Swapping side chains on a minibinder for a Streptomyces DUF3224 protein

The surface this binder covered was part of a beta sheet on a DUF3224 domain-containing protein from Streptomyces venezuelae. It offered an exposed strand edge, with backbone groups free to pair, and beside it a face of mostly hydrophobic side chains interrupted by a glutamate.

Target sequence: MELAPDFAAPAPVVRPQDPLPPDGVGDDYAGAIEAAGASCEYTIAYTNETTGAFVGYEFVDGTLDGRRGSFVLEQRGSFGADGVIECSCSVLSGSATGELAGLTGTGTFTAREGQPATPYSLAYALPD

Starting binder, 88 residues: MKRKKKRYLIRTRVSLTDLEAEDEEPKEVEVSFEVYAENAADAYQVFRGVMAYFIRNAPKELKEYEGVKGNLHALSISSSIEEIEEEE

Predicted structure:
């Protein structure tokens, strides 16, 4: 199954620059998610070619501040013609495993057109 | 400190359904590309940027929908990133 040829592949592989640090947010999570693997599924409703809203789930398997485990982020967001995507997320209750069992948290990310990396913030808590 | 770059593979499947079309045949594409990053945290940031790109641009990139404007479209994006074996 294929689409029009002009959707074959994005531009050349982009090497990430240093991600923007999330300033003034929560704990020591800045750059703290290290995903050995991640996957996501989004359902998106477009009201025109540049505007819409989405919901989705993202599964992360890796480490958070050195603790190994996996967790699911429940996400929802919107975007408009200014090229800004705003998304809020939360740790899906009961989804965390391993050293992250009991993880809770909420966060945001904002993506702007032309930025190669998307900064994020996640304020989280672990049972002890 | 000199560290080998690691390779990551991003696989993305996009499925678009025009909810006002007479036929509800989804259009589907699968795209794969490699990212080089020093560590998994950097790779994750790039992964999120790739998702933002698809969220922002998929209808335009799937343009067989000329003449379909202002309509609600159901777009599903399924994407993953994983580290692949180093070379060298």
């Amino acid at each position: 199954m294929e689409l029009a040829p002009d959707f074959a592949a994005p531009a050349p592989v982009v090497r990430p620059q240093d991600p923007l640090p999330p300033d003034g947010v929560g704990d020591d999570y800045a750059g703290a998610i290290e995903a050995a693997g991640a996957s996501c599924e989004y359902t998106i409703a477009y009201t025109n070619e540049t505007t819409g809203a989405f919901v989705g789930y993202e599964f992360v398997d890796g480490t958070l501040d050195g603790r190994r485990g996996s967790f699911v982020l429940e996400q929802r967001g919107s975007f408009g013609a200014d090229g800004v995507i705003e998304c809020s997320c939360s740790v899906l209750s009961g989804s965390a495993t391993g050293e992250l069992a009991g993880l809770t948290g909420t966060g945001t990310f904002t993506a702007r057109e032309g930025q190669p990396a998307t900064p994020y913030s996640l304020a989280y808590a672990l049972p002890d | 400190m000199k560290r080998k770059k690691k390779r990551y593979l991003i696989r993305t499947r996009v499925s678009l359904t025009d909810l006002e079309a007479e036929d509800e045949e989804p259009k589907e594409v699968e795209v794969s590309f490699e990212v080089y990053a020093e560590n998994a945290a950097d790779a994750y940031q790039v992964f999120r940027g790739v998702m933002a790109y698809f969220i922002r641009n998929a209808p335009k990139e799937l343009k067989e929908y000329e003449g379909v404007k202002g309509n609600l479209h159901a777009l599903s994006i399924s994407s993953s990133i994983e580290e692949i074996e180093e070379e060298e």

The binder laid its third strand along target residues Ala38 to Ile44 and rested its first helix across the sheet. Each mutant was made from the best design so far, the incumbent, and compared with it. All structures and effects on binding were computed, and none was measured.

In our computational screen, Ala74Ile was predicted to strengthen binding. On the binder's third strand, the alanine had only grazed target Ile44, whereas isoleucine rested against target Ala45. Its larger, beta-branched side chain suits a strand and probably added a little buried surface. This mutant became the incumbent.

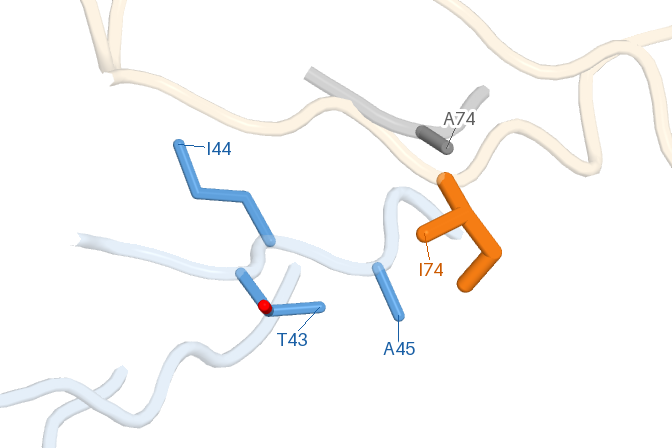
Ala74Ile near target Thr43, Ile44 and Ala45, with the old side chain gray, the new one orange and target residues blue. The close-ups each come from a single predicted structure, whose polar contacts are dashed; the discussion ignores those that don't recur across predictions.

For Phe47Trp/His73Tyr, the modelled interface was better than the incumbent's. In the helix, tryptophan kept phenylalanine's contacts with target Ala38, Ser39 and Cys40 and also reached Glu58. On the strand, tyrosine kept histidine's backbone pairing with target Tyr46 and added side-chain contact with it. Nearby, binder Asn71 paired with target Asn48. Either larger ring could have helped, so the credit could not be divided. Both swaps were carried forward.

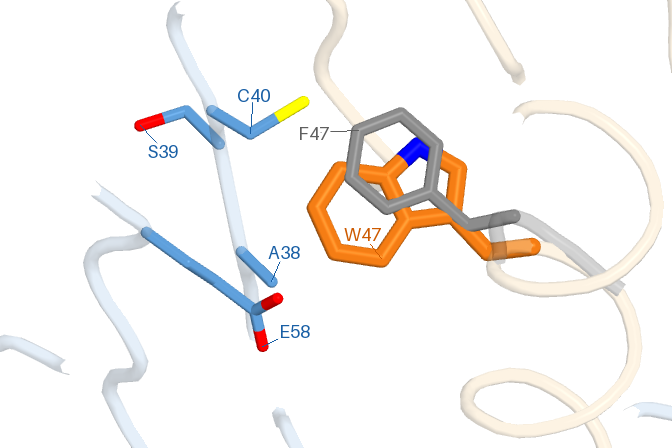
Phe47Trp with target Ala38, Ser39, Cys40 and Glu58.

Predicted binding after Arg56Ala remained comparable. This helix arginine had hydrogen-bonded to the backbone of target Gly83 and Ala111 and touched Ile85 and Glu113. Alanine kept only the Glu113 contact. The bonds may have been worth little, since polar groups give up water to form them. Arginine stayed.

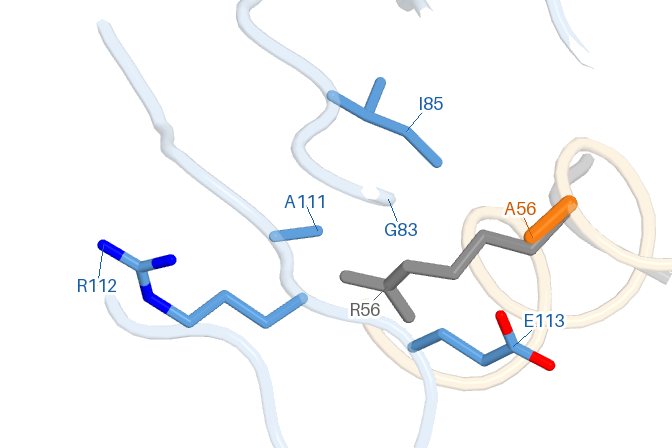
Arg56Ala with target Gly83, Ile85, Ala111, Arg112 and Glu113.

Ala40Val likely left complex formation unaffected in the model. The helix alanine had sat against target Glu34 and Ala35, while valine merely brushed Ile33. The binder shifted, and its Tyr44 lost a hydrogen bond to target Glu58 but gained contact with Ala38. The extra bulk seemed to be absorbed by repositioning, and the swap was dropped.

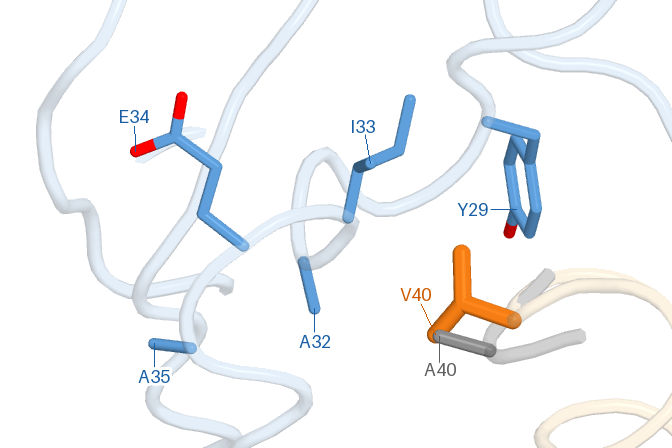
Ala40Val with target Tyr29, Ala32, Ile33, Glu34 and Ala35.

Next came Glu34Ser/Leu72Gln, and the computed verdict was neutral. Binder position 34, on the second strand, made no lasting target contact with either residue. In a binder loop, Leu72 had leaned on target Thr47, and glutamine only skimmed Tyr46. That hydrophobic contact appeared dispensable, and neither swap was kept.

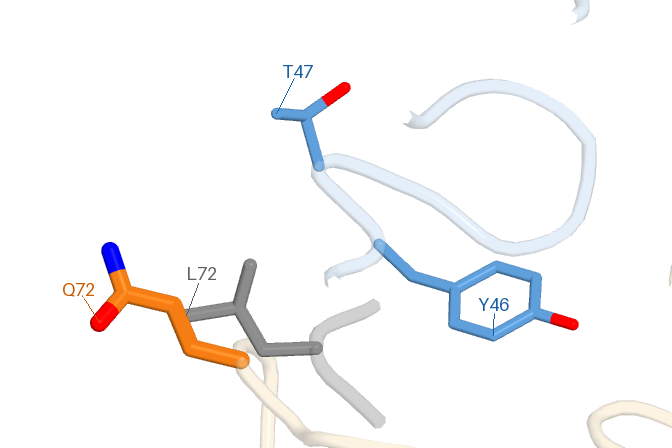
Leu72Gln with target Tyr46 and Thr47.

Judged against the incumbent, Arg48Pro was predicted to diminish binding greatly. The arginine had formed a salt bridge with target Glu58 and a hydrogen bond with Tyr42. Proline lost both, though it still touched target Phe109 and Thr118, and the binder moved on the sheet. Proline also lacks the backbone NH that a helix needs, so distortion probably compounded the loss of polar contacts. It was rejected.

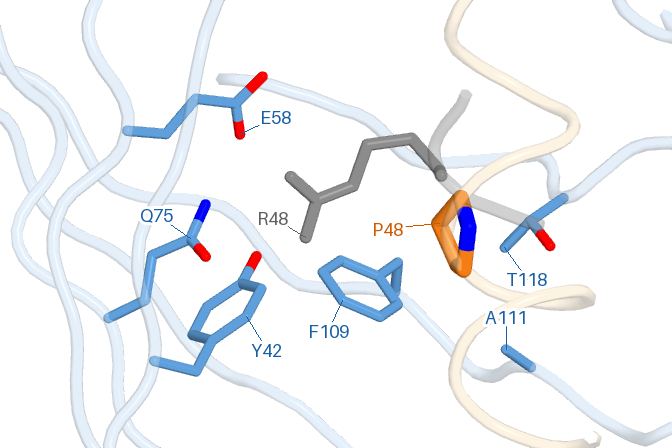
Arg48Pro with target Tyr42, Glu58, Gln75, Phe109 and Thr118.

Our screen predicted that Tyr44Ile would leave binding unchanged. The helix tyrosine had touched target Ile33, Phe109 and Tyr120 and hydrogen-bonded to Glu58, while isoleucine contacted just Ala35. The binder settled differently, bringing its Arg48 against target Tyr120. That may have compensated, although the contacts did not really explain so mild a result. Tyrosine remained.

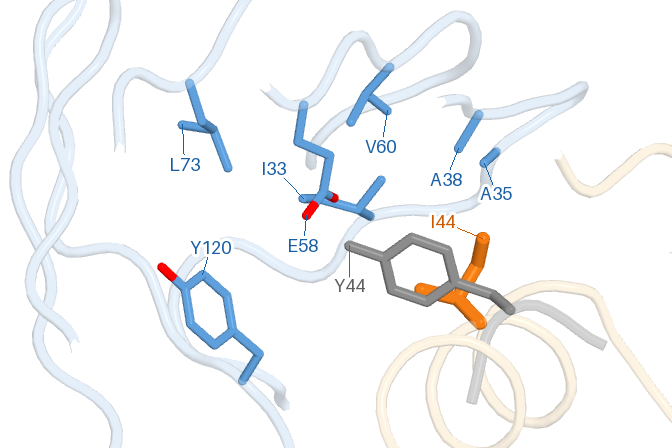
Tyr44Ile with target Ile33, Ala35, Glu58 and Tyr120.

The interface computed for Ile77Leu came out ahead of the incumbent's. This strand residue kept its backbone pairing with target Tyr42, but its side chain switched from target Ile44 to Tyr42 itself. Binder Ile55 also gained contact with Tyr42. Leucine branches farther from the backbone than isoleucine, which probably let strand and helix fit better around the tyrosine. The mutant became the incumbent.

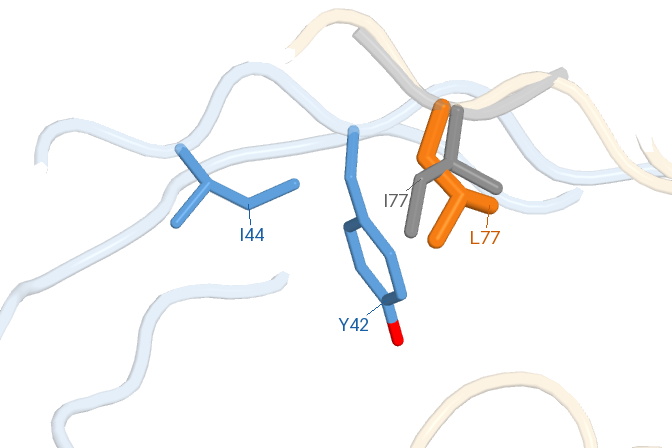
Ile77Leu with target Tyr42 and Ile44.

After Glu38Ala, predicted binding stayed about the same. Neither residue at this binder loop position engaged the target consistently, so the charge apparently mattered little. A few contacts disappeared elsewhere, including those of binder Gln45 with target Thr118 and Tyr120, without evident cost. The incumbent stood.

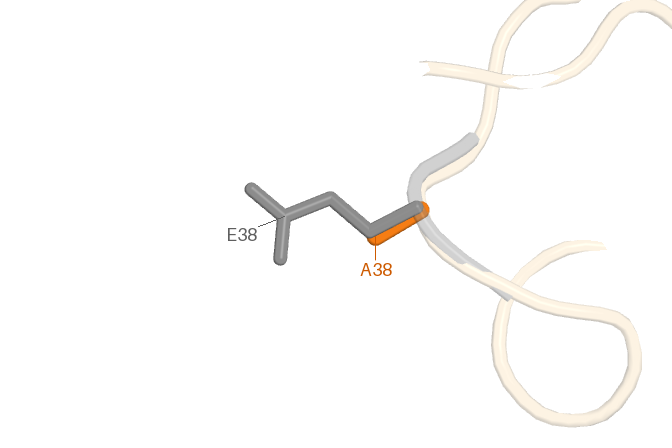
Glu38Ala, with the old binder laid onto the new pose and no target residue close enough to draw.

Glu83Met was expected to have no effect on complex formation. At this far end of the binder's third strand, both side chains only grazed target Ala36. Methionine presumably found too little surface to bury, and it was not adopted.

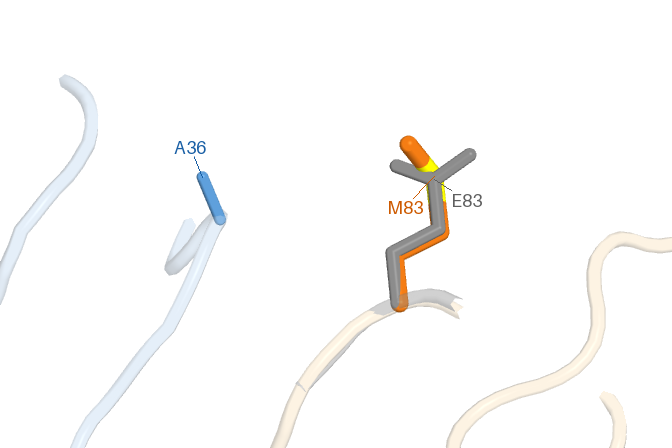
Glu83Met beside target Ala36, with the old binder laid onto the new pose.

For Arg48His, the predicted verdict was neutral. Histidine replaced the salt bridge to target Glu58 with a hydrogen bond and lost the bond arginine now made to Gln75, while keeping contact with Phe109 and Thr118. Set beside the proline result, this suggested that a polar partner for Glu58 on an intact helix could suffice without a full charge. Arginine was retained.

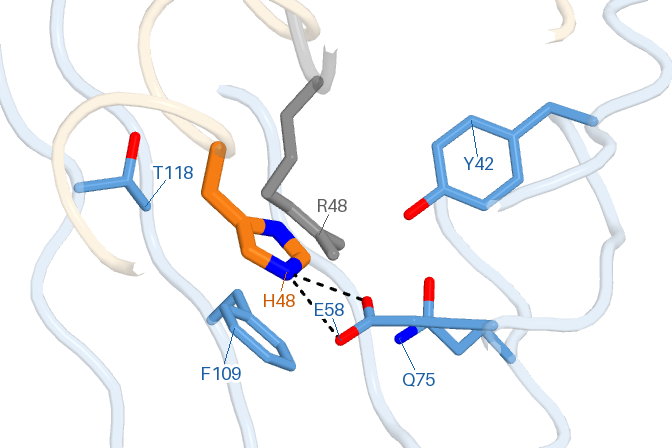
Arg48His with target Tyr42, Glu58, Gln75, Phe109 and Thr118.

Compared with the incumbent, Glu34Asp conferred no change in predicted binding. Shortening this acidic side chain on the binder's second strand left it without a stable target contact, as before. Binder Glu83 picked up a backbone bond to target Ala36, to no apparent benefit, and the swap was set aside.

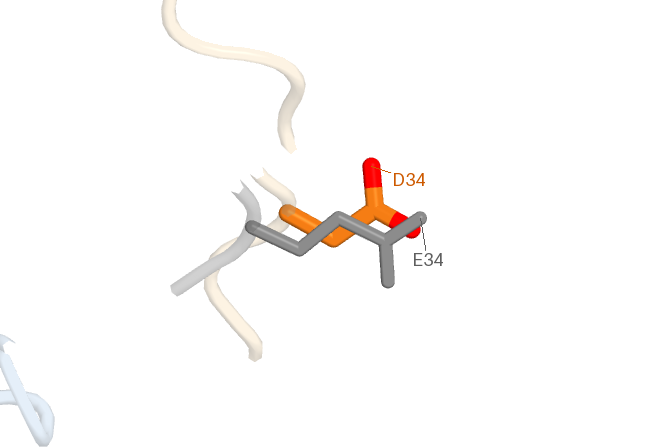
Glu34Asp, with no target residue close enough to draw.

In the screen, Ile74Gly was predicted to weaken binding. The contact with target Ala45 vanished, leaving a faint touch on Ile44, and new contacts with target Leu3 and Phe7 elsewhere did not make up for it. Glycine has no side chain to bury and tends to loosen a strand. Like the starting alanine, it fell short of isoleucine, which stayed.

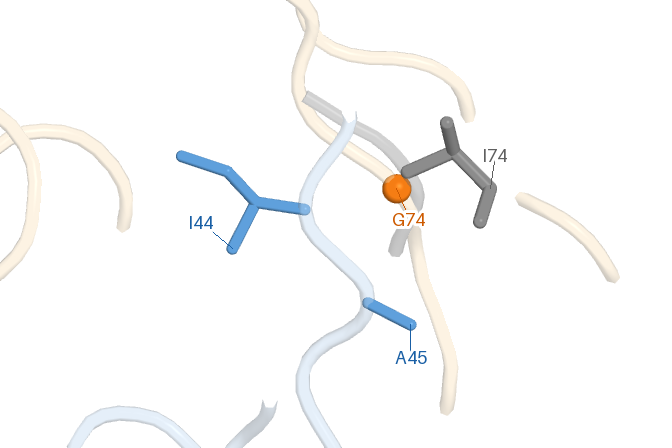
Ile74Gly with target Ile44 and Ala45, the old binder laid onto the new pose.

The modelled interface for Glu82Lys was about as good as the incumbent's. Both residues sat late in the binder's third strand, just within reach of target Ala36. With no charged partner in contact, reversing the charge probably had little to act on. Glutamate stayed.

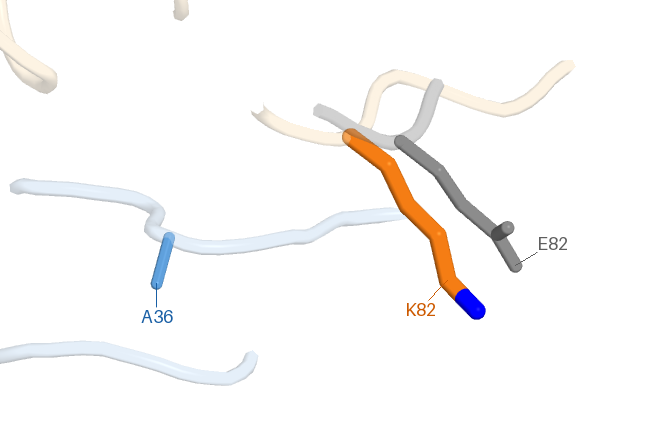
Glu82Lys beside target Ala36.

Computed binding following Asp42Leu was again comparable. The helix aspartate had no persistent target contact, and leucine only brushed target Pro21 and Ala117, while binder Gln45 gained contact with target Val25. Such glancing contacts likely buried too little to matter, and the mutant was passed over.

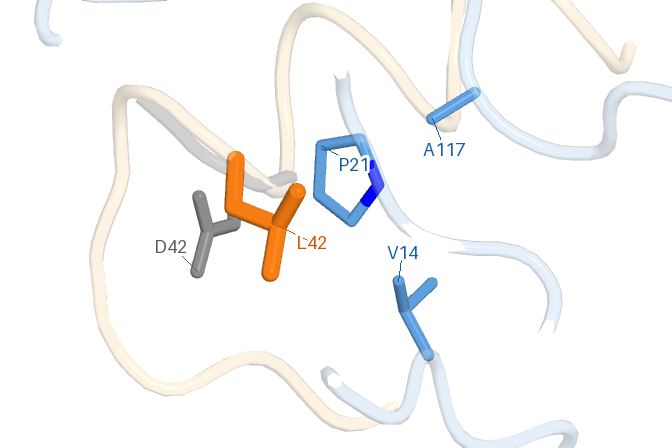
Asp42Leu with target Val14, Pro21 and Ala117, the old binder laid onto the new pose.

Gly49Gln/Ser80Glu likely made no difference to modelled complex formation. In the helix, the glycine backbone had hydrogen-bonded to target Thr118, whereas glutamine lay against Pro116 and bonded to its backbone. On the strand, glutamate touched target Ser39 just as serine had. Binder Gln45 lost contact with target Tyr120, and binder Arg48 lost its bond to Gln75. Gains and losses may have cancelled, and neither swap was kept.

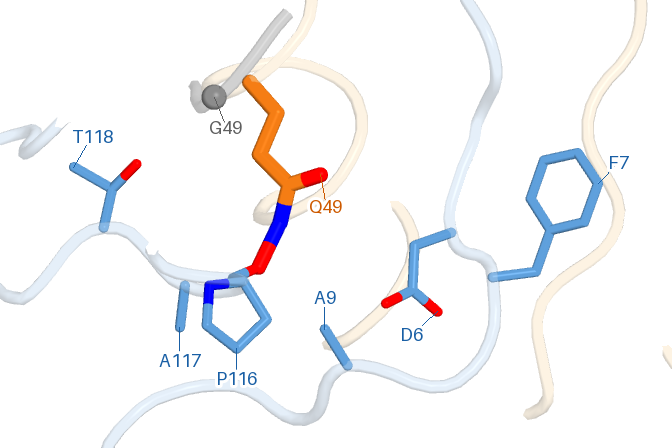
Gly49Gln with target Phe7, Pro116, Ala117 and Thr118.

The computed verdict on Leu77Ala was a loss. Backbone pairing with target Tyr42 survived, but the side-chain contact went, along with hydrogen bonds elsewhere to target Glu41, Gln75 and Thr118. Together with the isoleucine result, this suggested that the site rewarded a hydrophobic side chain of the right length and shape to reach Tyr42. Leucine was retained.

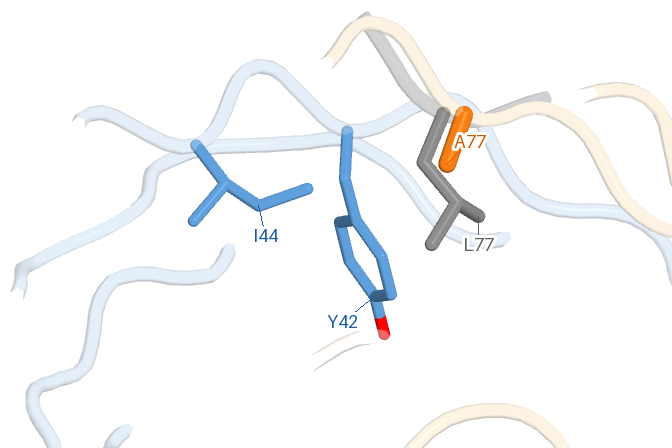
Leu77Ala with target Tyr42 and Ile44.

Against the incumbent, Trp47Tyr/Ala58Pro was predicted to reduce binding. Tyrosine still touched target Ala38 but traded tryptophan's broad coverage for hydrogen bonds to Glu58 and the Cys40 backbone. Proline, late in the same helix, met target Tyr46 where alanine had made no firm contact. Binder Arg56 lost its bonds to target Gly83 and Ala111 and formed a salt bridge with Glu113. The smaller ring, a strained helix or both could have been responsible, and the pair was discarded.

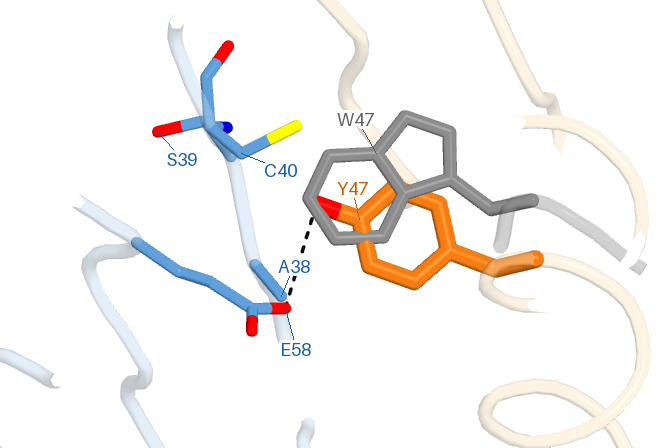
Trp47Tyr with target Ala38, Ser39, Cys40 and Glu58.

Our screen predicted weaker binding for Tyr44Val. Valine scarcely reached target Ala35 and gave up tyrosine's contacts with Ile33, Glu58 and Tyr120, while binder Gln45 lost its hold on target Thr118 and Tyr120. Isoleucine had been tolerated here in an earlier incumbent, so the hydrogen bond to Glu58 was unlikely to be the whole story. Valine may simply have been too small, and it was rejected.

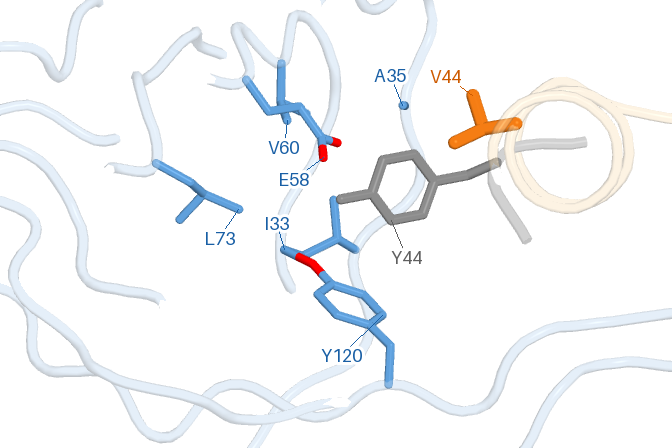
Tyr44Val with target Ile33, Ala35, Glu58 and Tyr120.

The best design overall carried Phe47Trp/His73Tyr/Ala74Ile/Ile77Leu. It was predicted to bind far better than the start, with a confidently modelled interface.

Final binder: MKRKKKRYLIRTRVSLTDLEAEDEEPKEVEVSFEVYAENAADAYQVWRGVMAYFIRNAPKELKEYEGVKGNLYILSLSSSIEEIEEEE

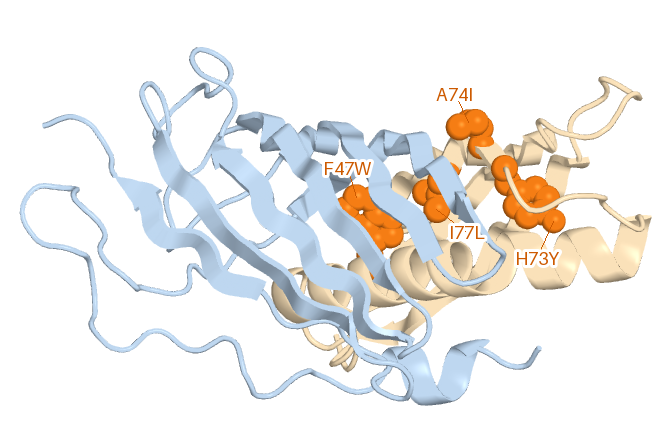
The final complex, with the target pale blue, the binder pale orange and side chains that differ from the start as orange spheres.

The predictions favored a binder strand paired with the target's edge from Ala38 to Tyr46, with hydrophobic side chains shaped to their neighbors. Isoleucine at binder position 74 covered target Ala45, and leucine at 77 reached target Tyr42. Tryptophan at 47, over target Ala38 to Cys40, and tyrosine at 73, against target Tyr46, were favored as a pair. On the helix, position 48 suited a polar partner for target Glu58, either arginine or histidine, and position 44 accepted tyrosine or isoleucine. Binder Met51, Ile55 and Leu75 also lay on the hydrophobic face around target Tyr42 and Ile44, though they were never varied.

The predictions argued against very small residues at binder positions 74 and 77, valine at 44, proline at 48, and tyrosine at 47 combined with proline at 58. Changing charge or adding hydrophobic bulk at the rim, at binder positions 34, 38, 42, 82 and 83, brought no predicted gain. What the models favored was close side-chain fit along the paired strand and beneath an intact helix.